# Nanobody substitutions against a DUF2914 domain-containing protein

The target was a DUF2914 domain-containing protein from Nitrospirales.

Target sequence: MITPALAQSDFFVKKVVLSEEVKNRTPEGIFKPPAYCEKDKNGQAAIPVVQTSQTSQVMFWTKVEATTKGKIRHSWHHKTDGKWTKISEVNIPIQPSPGYRMWSMKSLHPGIHTGEWMIVVAPSKEPDRILCIARFTVK

Starting nanobody, numbered sequentially along the chain: EVQLVESGGGLVQPGRSLTLSCAASGFTVSSYSMGWYRQAPGKQRELVAAIQGGKITYLDSVKGRFTISRDNAKNSIYLQMNSLRPEDTALYYCAADDDDGYEMYWGQGTQVTVSS

Modelled complex:
């Protein structure tokens, strides 16, 4: 018996991008190597490196399939003293879509924000139900 | 070159029906997420209906009245709009989303006006 349709995902992260900016809902200045959700690559691919000499901000752009309206949370974490600390979160409205474009931004200060970062994507009402984790390094 | 050409819009009375058609070229409609969007003056563009493989999504306000369909042989999608209301008045766009890309491809739109 096939699993009931009631178990189907309400939100699915189809694509993530880290970039210098977003213009007209499209990422521009995409950092290399490309960002990815850890589950899609099992964390085995190289992660993006953001140079503070290149940009003073990072845009985290996502394409999310949605079967219902709601809000999606982008939680930005910085690794300090060996531990992950949540620095900020953004809760972004979403409507039903095969690929809803949404993004958030973090301003970078050299010396303060260098190091390892991750962004956790989850439904705002269920922050422990992780849809995607994307990692990057700031130098 | 990706091209999307809509047709079938017009002026109709409330309660009547229209069928919109979108002919695609430069890609295969079964390979993309295809959809109909609409934009009324002064409002943001919103999804009306989408089809990807066997999965169909509708805007809540059109469920039960509108039906999206796909004809792979004609490389086309359609929107059957029944029980039209004045609030359905908008410019209707066909759209295609390559799952691997960031941009959506848009047609030029076809006007639907529902008025007495």
């Amino acid at each position: 018996m096939i699993t009931p349709a009631l178990a189907q995902s309400d939100f699915f992260v189809k694509k993530v991008v880290l970039s210098e900016e977003v213009k007209n809902r499209t990422p521009e200045g995409i950092f290399k190597p490309p960002a990815y959700c850890e589950k899609d690559k099992n964390g085995q691919a190289a992660i993006p490196v953001v140079q503070t000499s290149q940009t003073s901000q990072v845009m985290f752009w996502t394409k999310v399939e949605a079967t219902t309206k709601g809000k999606i949370r982008h939680s930005w974490h910085h690794k300090t003293d060996g531990k992950w600390t949540k620095i900020s979160e953004v809760n972004i409205p979403i409507q039903p879509s095969p690929g809803y474009r949404m993004w958030s931004m973090k301003s970078l200060h050299p010396g303060i924000h260098t190091g390892e970062w991750m962004i956790v994507v989850a439904p705002s009402k269920e922050p422990d139900r992780i849809l995607c984790i994307a990692r990057f390094t700031v130098k | 070159e990706v091209q999307l050409v809509e047709s079938g819009g017009g002026l109709v009375q409330p309660g009547r029906s229209l069928t919109l058609s979108c002919a695609a070229s430069g890609f295969t409609v079964s390979s993309y997420s295809m959809g109909w969007y609409r934009q009324a003056p002064g409002k943001q563009r919103e999804l009306v209906a989408a089809i990807q493989g066997g999965k169909i999504t509708y805007l809540d306000s059109v469920k039960g009245r509108f039906t999206i369909s796909r004809d792979n042989a004609k490389n086309s999608i359609y929107l059957q709009m029944n029980s039209l209301r004045p609030e359905d008045t908008a410019l209707y766009y066909c759209a295609a989303d390559d799952d691997d890309g960031y941009e959506m491809y848009w047609g030029q739109g076809t006007q639907v006006t529902v008025s007495s």

Every structure and binding outcome here is a computed prediction, not a measurement.

## D100Y

The first candidate replaced Asp100 in the binder's CDR3, which made a backbone hydrogen bond to target Lys15. Tyrosine was predicted to diminish binding, so the starting design stayed.

The variant had no reliable pose. A backbone bond does not require aspartate, but its charge or its influence on loop shape may have mattered near target Lys14 and Lys15.

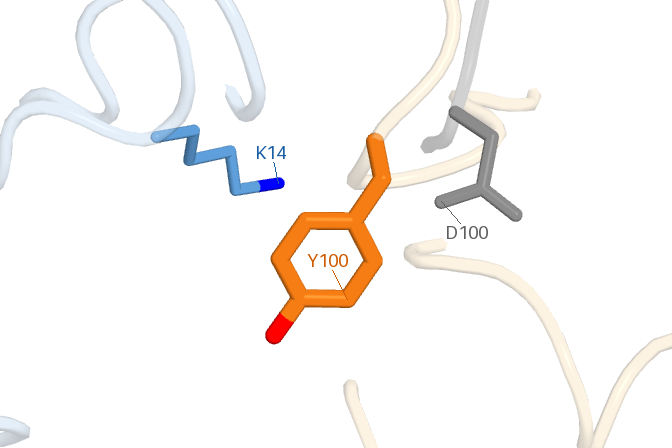
D100Y, with the old side chain in gray, the new one in orange and target Lys14 in blue. Only one of the repeated predictions is pictured each time, with dashes for its possible hydrogen bonds; the description keeps to bonds found in a majority of the models.

## D97Y

Binder Asp97, also in CDR3, formed salt bridges with target Lys63 and Arg101. Its replacement by tyrosine was predicted to be damaging and was not kept.

The complex could not be modelled with confidence. A bulky, neutral ring cannot form those salt bridges, which probably accounts for the loss.

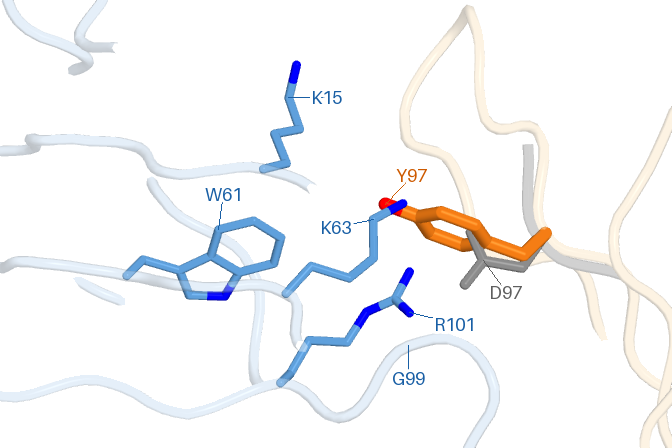
D97Y laid onto the earlier pose, near target Trp61, Lys63 and Arg101.

## Y102R + M104G

In CDR3, Tyr102 lay against target Lys15, Val17, Pro27, Ile30 and Trp61 and made a backbone hydrogen bond to Arg101. Binder Met104 rested on that same arginine. Together, the substitutions were predicted to diminish binding relative to the start.

No dependable pose emerged. Arginine may have been unwelcome on a largely nonpolar patch flanked by positive charges, while glycine removed a packing side chain. Either could have been responsible.

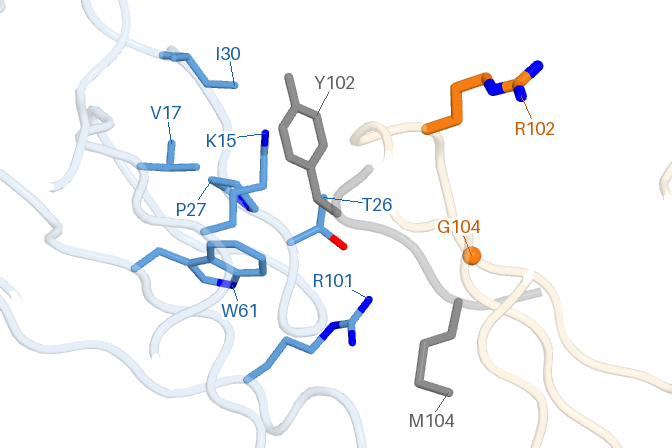
Y102R + M104G laid onto the earlier pose, with target Lys15, Pro27, Trp61 and Arg101.

## S33Y + Y102M

This candidate enlarged Ser33 in CDR1, which touched target Pro98, and exchanged binder Tyr102 for methionine on the patch around target Trp61. The pair was predicted to be damaging, leaving the start as the best design so far.

The binder's placement was uncertain. Crowding at target Pro98 and poorer packing by the flexible methionine were both plausible causes.

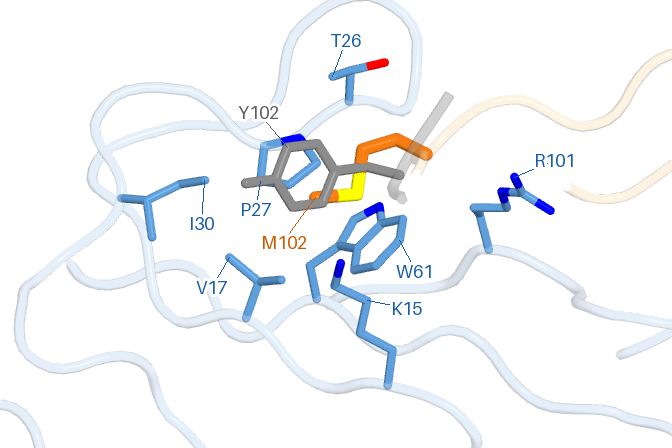
Y102M among target Lys15, Val17, Pro27, Ile30 and Trp61.

## T57V + Y102L

Thr57 in CDR2, which only grazed target Ala66 and Pro96, became valine, while binder Tyr102 on the Trp61 patch became leucine. This combination was predicted to boost binding, and both substitutions were carried forward.

Val57 packed against target Pro96 and Ser97, and Leu102 kept the tyrosine's contacts except Ile30. Elsewhere, binder Gln52 met target Pro98, binder Asp60 formed a salt bridge with target Lys69, and binder Trp106 reached target Arg25. The binder's Ser33 packing and Asp100 backbone bond were lost. A better nonpolar fit may explain the gain, though neither substitution was tested alone.

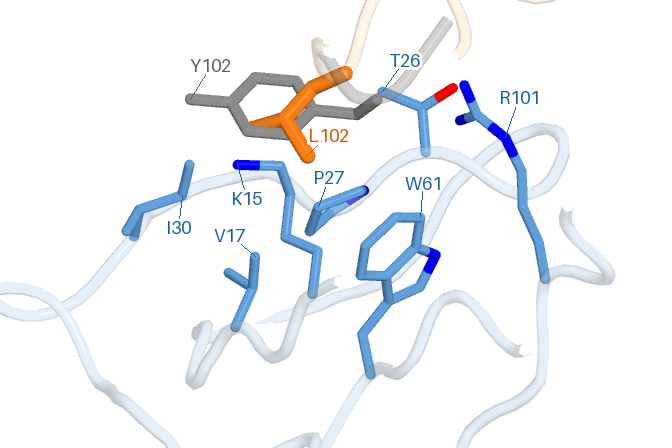
Y102L beside target Lys15, Val17, Pro27, Trp61 and Arg101.

## Q52V + K55Y

Both substitutions fell in CDR2, where Gln52 rested on target Pro98 and Lys55 now made only marginal contact with target Glu65. They were predicted to diminish binding and were dropped.

Without a trustworthy pose, the cause remained unclear. Removing a positive charge near Glu65 may have hurt, as may shortening the side chain that reached Pro98.

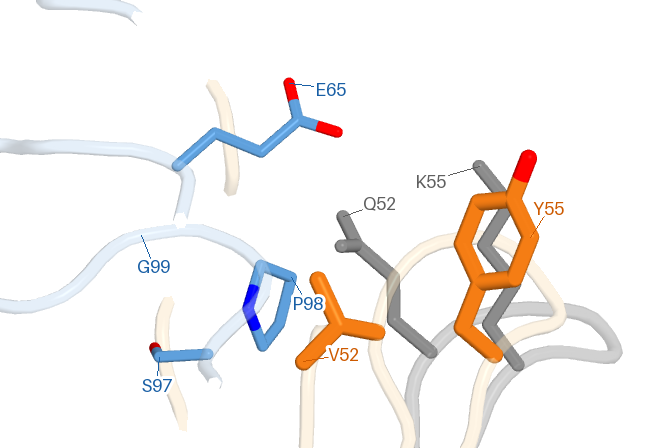
Q52V + K55Y laid onto the earlier pose, near target Glu65, Ser97 and Pro98.

## Q52N + V57Y

Binder Gln52, on target Pro98, was shortened to asparagine, and binder Val57, on target Pro96 and Ser97, became tyrosine. Predicted to boost binding greatly, this candidate became the best design so far.

Asn52 retained the Pro98 contact. Tyr57 spread across target Glu65, Ala66, Pro96, Ser97 and Pro98 and hydrogen-bonded to Glu65. The binder gave up the Asp60 salt bridge, the Trp106 packing and the contact between its Leu102 and target Val17. Aromatic rings pack well against proline, so tyrosine plausibly outweighed these losses, although Asn52 may have contributed.

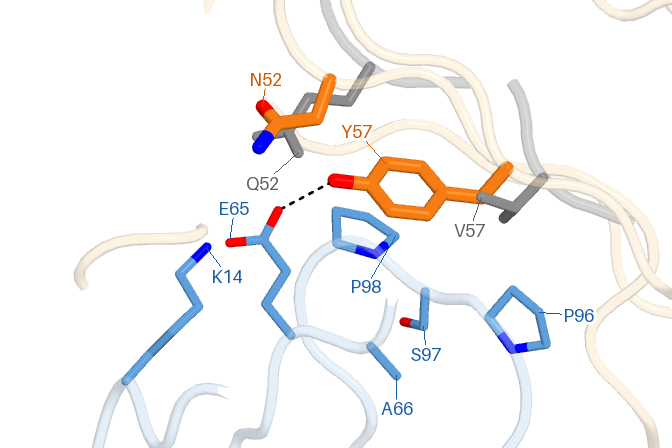
Q52N + V57Y with target Glu65, Ala66, Pro96, Ser97 and Pro98.

## Y57S

Serine replaced binder Tyr57, which linked target Glu65 with the loop from Pro96 to Pro98. The substitution was predicted to be damaging, and tyrosine stayed.

Ser57 found no lasting partner. The pose shifted, bringing binder Tyr37 onto that loop while binder Leu47, Ala50 and Asn52 lost contacts with it. A hydroxyl without the ring's reach and surface was apparently insufficient.

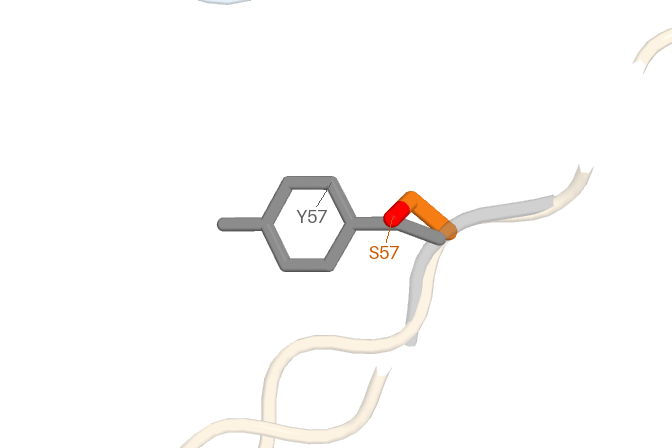
Y57S with the old binder laid onto the new pose and no target residue close enough to draw.

## S33T + D100T

Threonine replaced both Ser33 in CDR1 and Asp100 in CDR3, which only brushed target Pro98 and Lys15, respectively. The pair was predicted to diminish binding sharply and was discarded.

No credible pose was obtained, and such faint original contacts did not explain so large a loss. Branching close to the backbone may have disturbed either loop, or the aspartate's charge may have mattered.

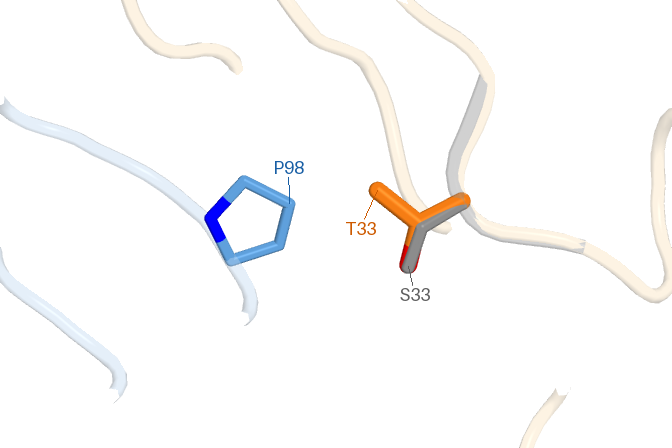
S33T laid onto the earlier pose beside target Pro98.

## M104E

Met104 in CDR3 lay against target Arg101. Glutamate in its place was predicted to be advantageous and was carried forward.

Glu104 packed against target Arg25 and Arg101 and formed salt bridges with both, while binder Trp106 regained its contact with Arg25. Glutamate probably suited this site because its methylene groups preserved packing while its carboxylate complemented the arginines.

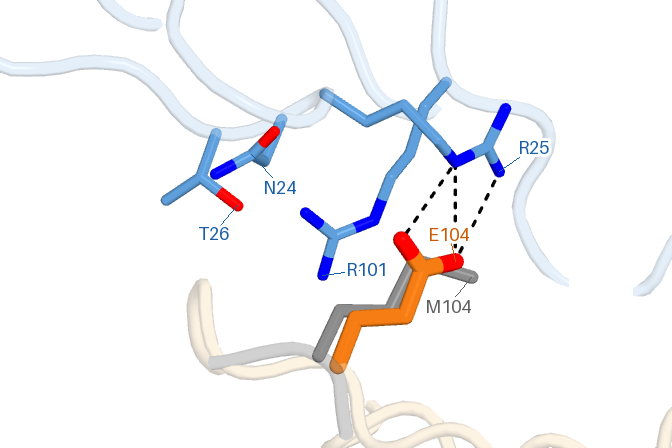
M104E with target Asn24, Arg25, Thr26 and Arg101.

## Y57N

In the best design so far, binder Tyr57 hydrogen-bonded to target Glu65 and covered Pro96, Ser97 and Pro98. Asparagine here was predicted to be severely damaging and was not adopted.

Asn57 made only a glancing contact with target Thr67. In the altered pose, binder Tyr37 met the proline loop, and binder Ser33, Leu47 and Ala50 lost their packing there. The short amide seemingly could not span the surface that tyrosine had covered.

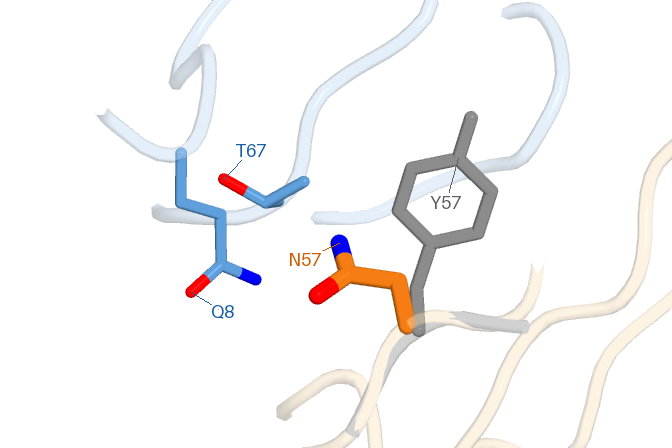
Y57N with the old binder laid onto the new pose, near target Gln8 and Thr67.

## L102Y + E104P

Binder Leu102 touched target Lys15, Pro27 and Trp61 and made a backbone hydrogen bond to Arg101, while binder Glu104 paired with target Arg25 and Arg101. Changing them to tyrosine and proline was predicted to diminish binding, so neither substitution was kept.

Tyr102 retained the packing but not the backbone bond, and Pro104 merely rested on Arg101. The binder shifted, its Tyr37 gaining proline-loop contacts as Ser33, Leu47 and Ala50 lost theirs. The missing salt bridges and proline's backbone constraint were likely causes, but tyrosine's share could not be separated.

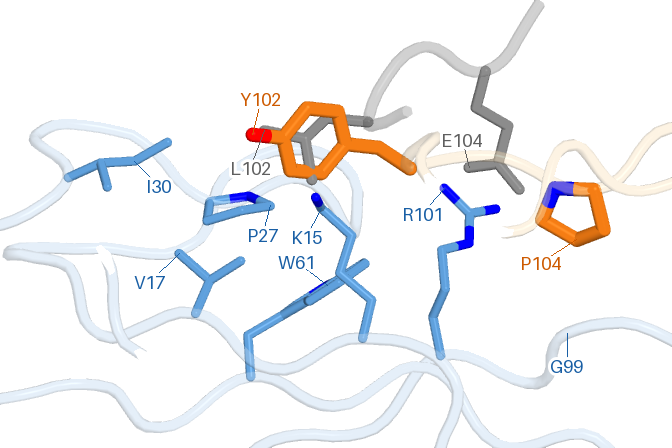
L102Y + E104P with target Lys15, Pro27, Trp61 and Arg101.

## Y57K

This candidate put lysine in place of binder Tyr57, the partner of target Glu65 and the proline loop. The substitution was predicted to be damaging, and the best design so far stood.

Despite its positive charge, Lys57 scarcely touched target Glu65 and Thr67. The pose moved, again trading the loop contacts of binder Ser33, Leu47 and Ala50 for those of Tyr37. Opposite charge alone appeared unable to replace the ring's packing.

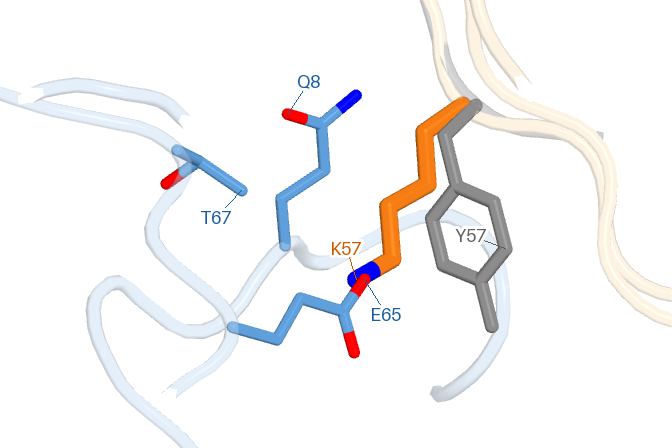
Y57K with the old binder laid onto the new pose, near target Gln8, Glu65 and Thr67.

## Y57G

Glycine removed the whole side chain through which binder Tyr57 engaged target Glu65 and Pro96 to Pro98. It was predicted to diminish binding greatly and was set aside.

The binder changed position, its Ser33 left target Pro98, and Gly57 only skimmed target Leu6. Lost packing was the likely cause, perhaps compounded by a more flexible CDR2.

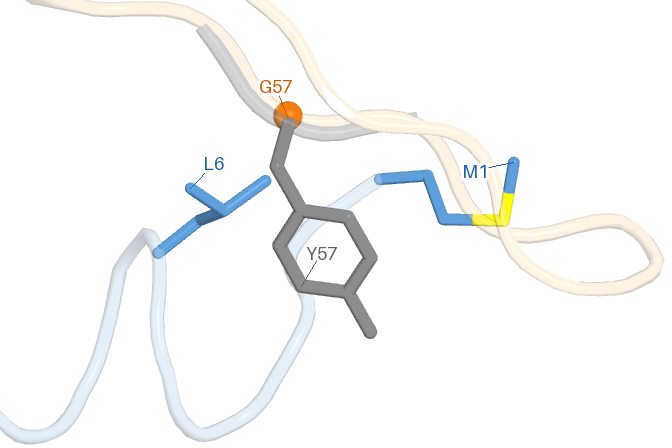
Y57G with the old binder laid onto the new pose, near target Met1 and Leu6.

## Y57F + D100L

Phenylalanine kept the ring that binder Tyr57 laid on the proline loop but removed the hydroxyl available to target Glu65. Leucine replaced binder Asp100, which lightly touched target Lys15. The combination was predicted to be highly damaging and was not retained.

The pose was too uncertain to interpret. Losing the Glu65 hydrogen bond may have mattered, but every other candidate that replaced Asp100 also fared worse, so the hydroxyl's role was not established.

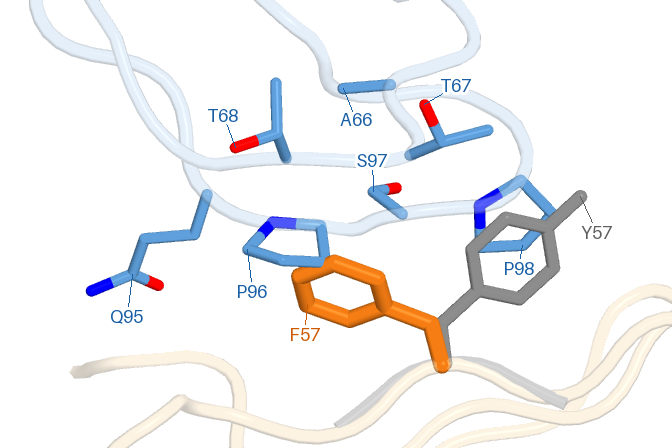
Y57F laid onto the earlier pose, near target Ala66, Pro96, Ser97 and Pro98.

## Q52N + T57Y + Y102L + M104E

The best design overall carried these substitutions relative to the start. It was predicted to bind far better, with a confidently modelled interface.

Final sequence: EVQLVESGGGLVQPGRSLTLSCAASGFTVSSYSMGWYRQAPGKQRELVAAINGGKIYYLDSVKGRFTISRDNAKNSIYLQMNSLRPEDTALYYCAADDDDGLEEYWGQGTQVTVSS

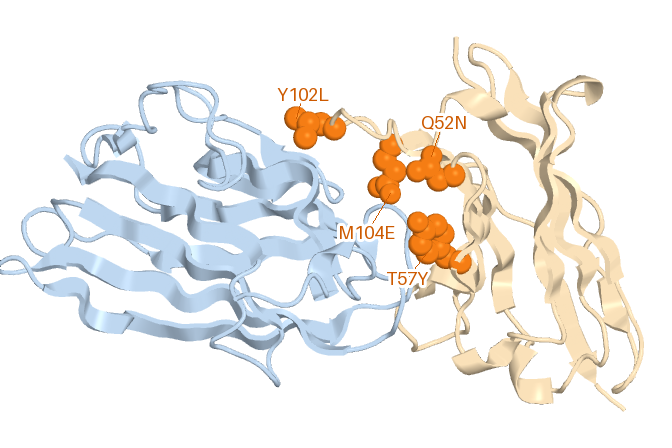
The final complex, with the target in pale blue, the binder in pale orange and side chains that differ from the start as orange spheres.

On the target's Gln95 to Pro98 loop, the predictions favored tyrosine at binder position 57, covering the prolines and hydrogen-bonding to target Glu65. Binder Ser33, Leu47, Ala50, Asn52 and Leu59 completed the packing on this loop, and binder Lys55 paired with Glu65.

Across the target's basic surface, they favored an acidic CDR3: Asp97 for target Lys63 and Arg101, Glu104 for target Arg25 and Arg101, and Asp99, which was never varied, for target Lys14. Nonpolar Leu102 suited the patch around target Pro27 and Trp61, although its benefit was not isolated. Backbone hydrogen bonds from CDR3 to target Lys63 and Arg101 suggested that the loop's shape also deserved preserving.

The predictions argued most directly against small or positively charged residues at binder position 57 and against tyrosine at 97 or 100. Paired substitutions gave weaker grounds for avoiding larger residues at 33, arginine at 102, and glycine or proline at 104. They consistently favored keeping Asp100, however little it touched the target.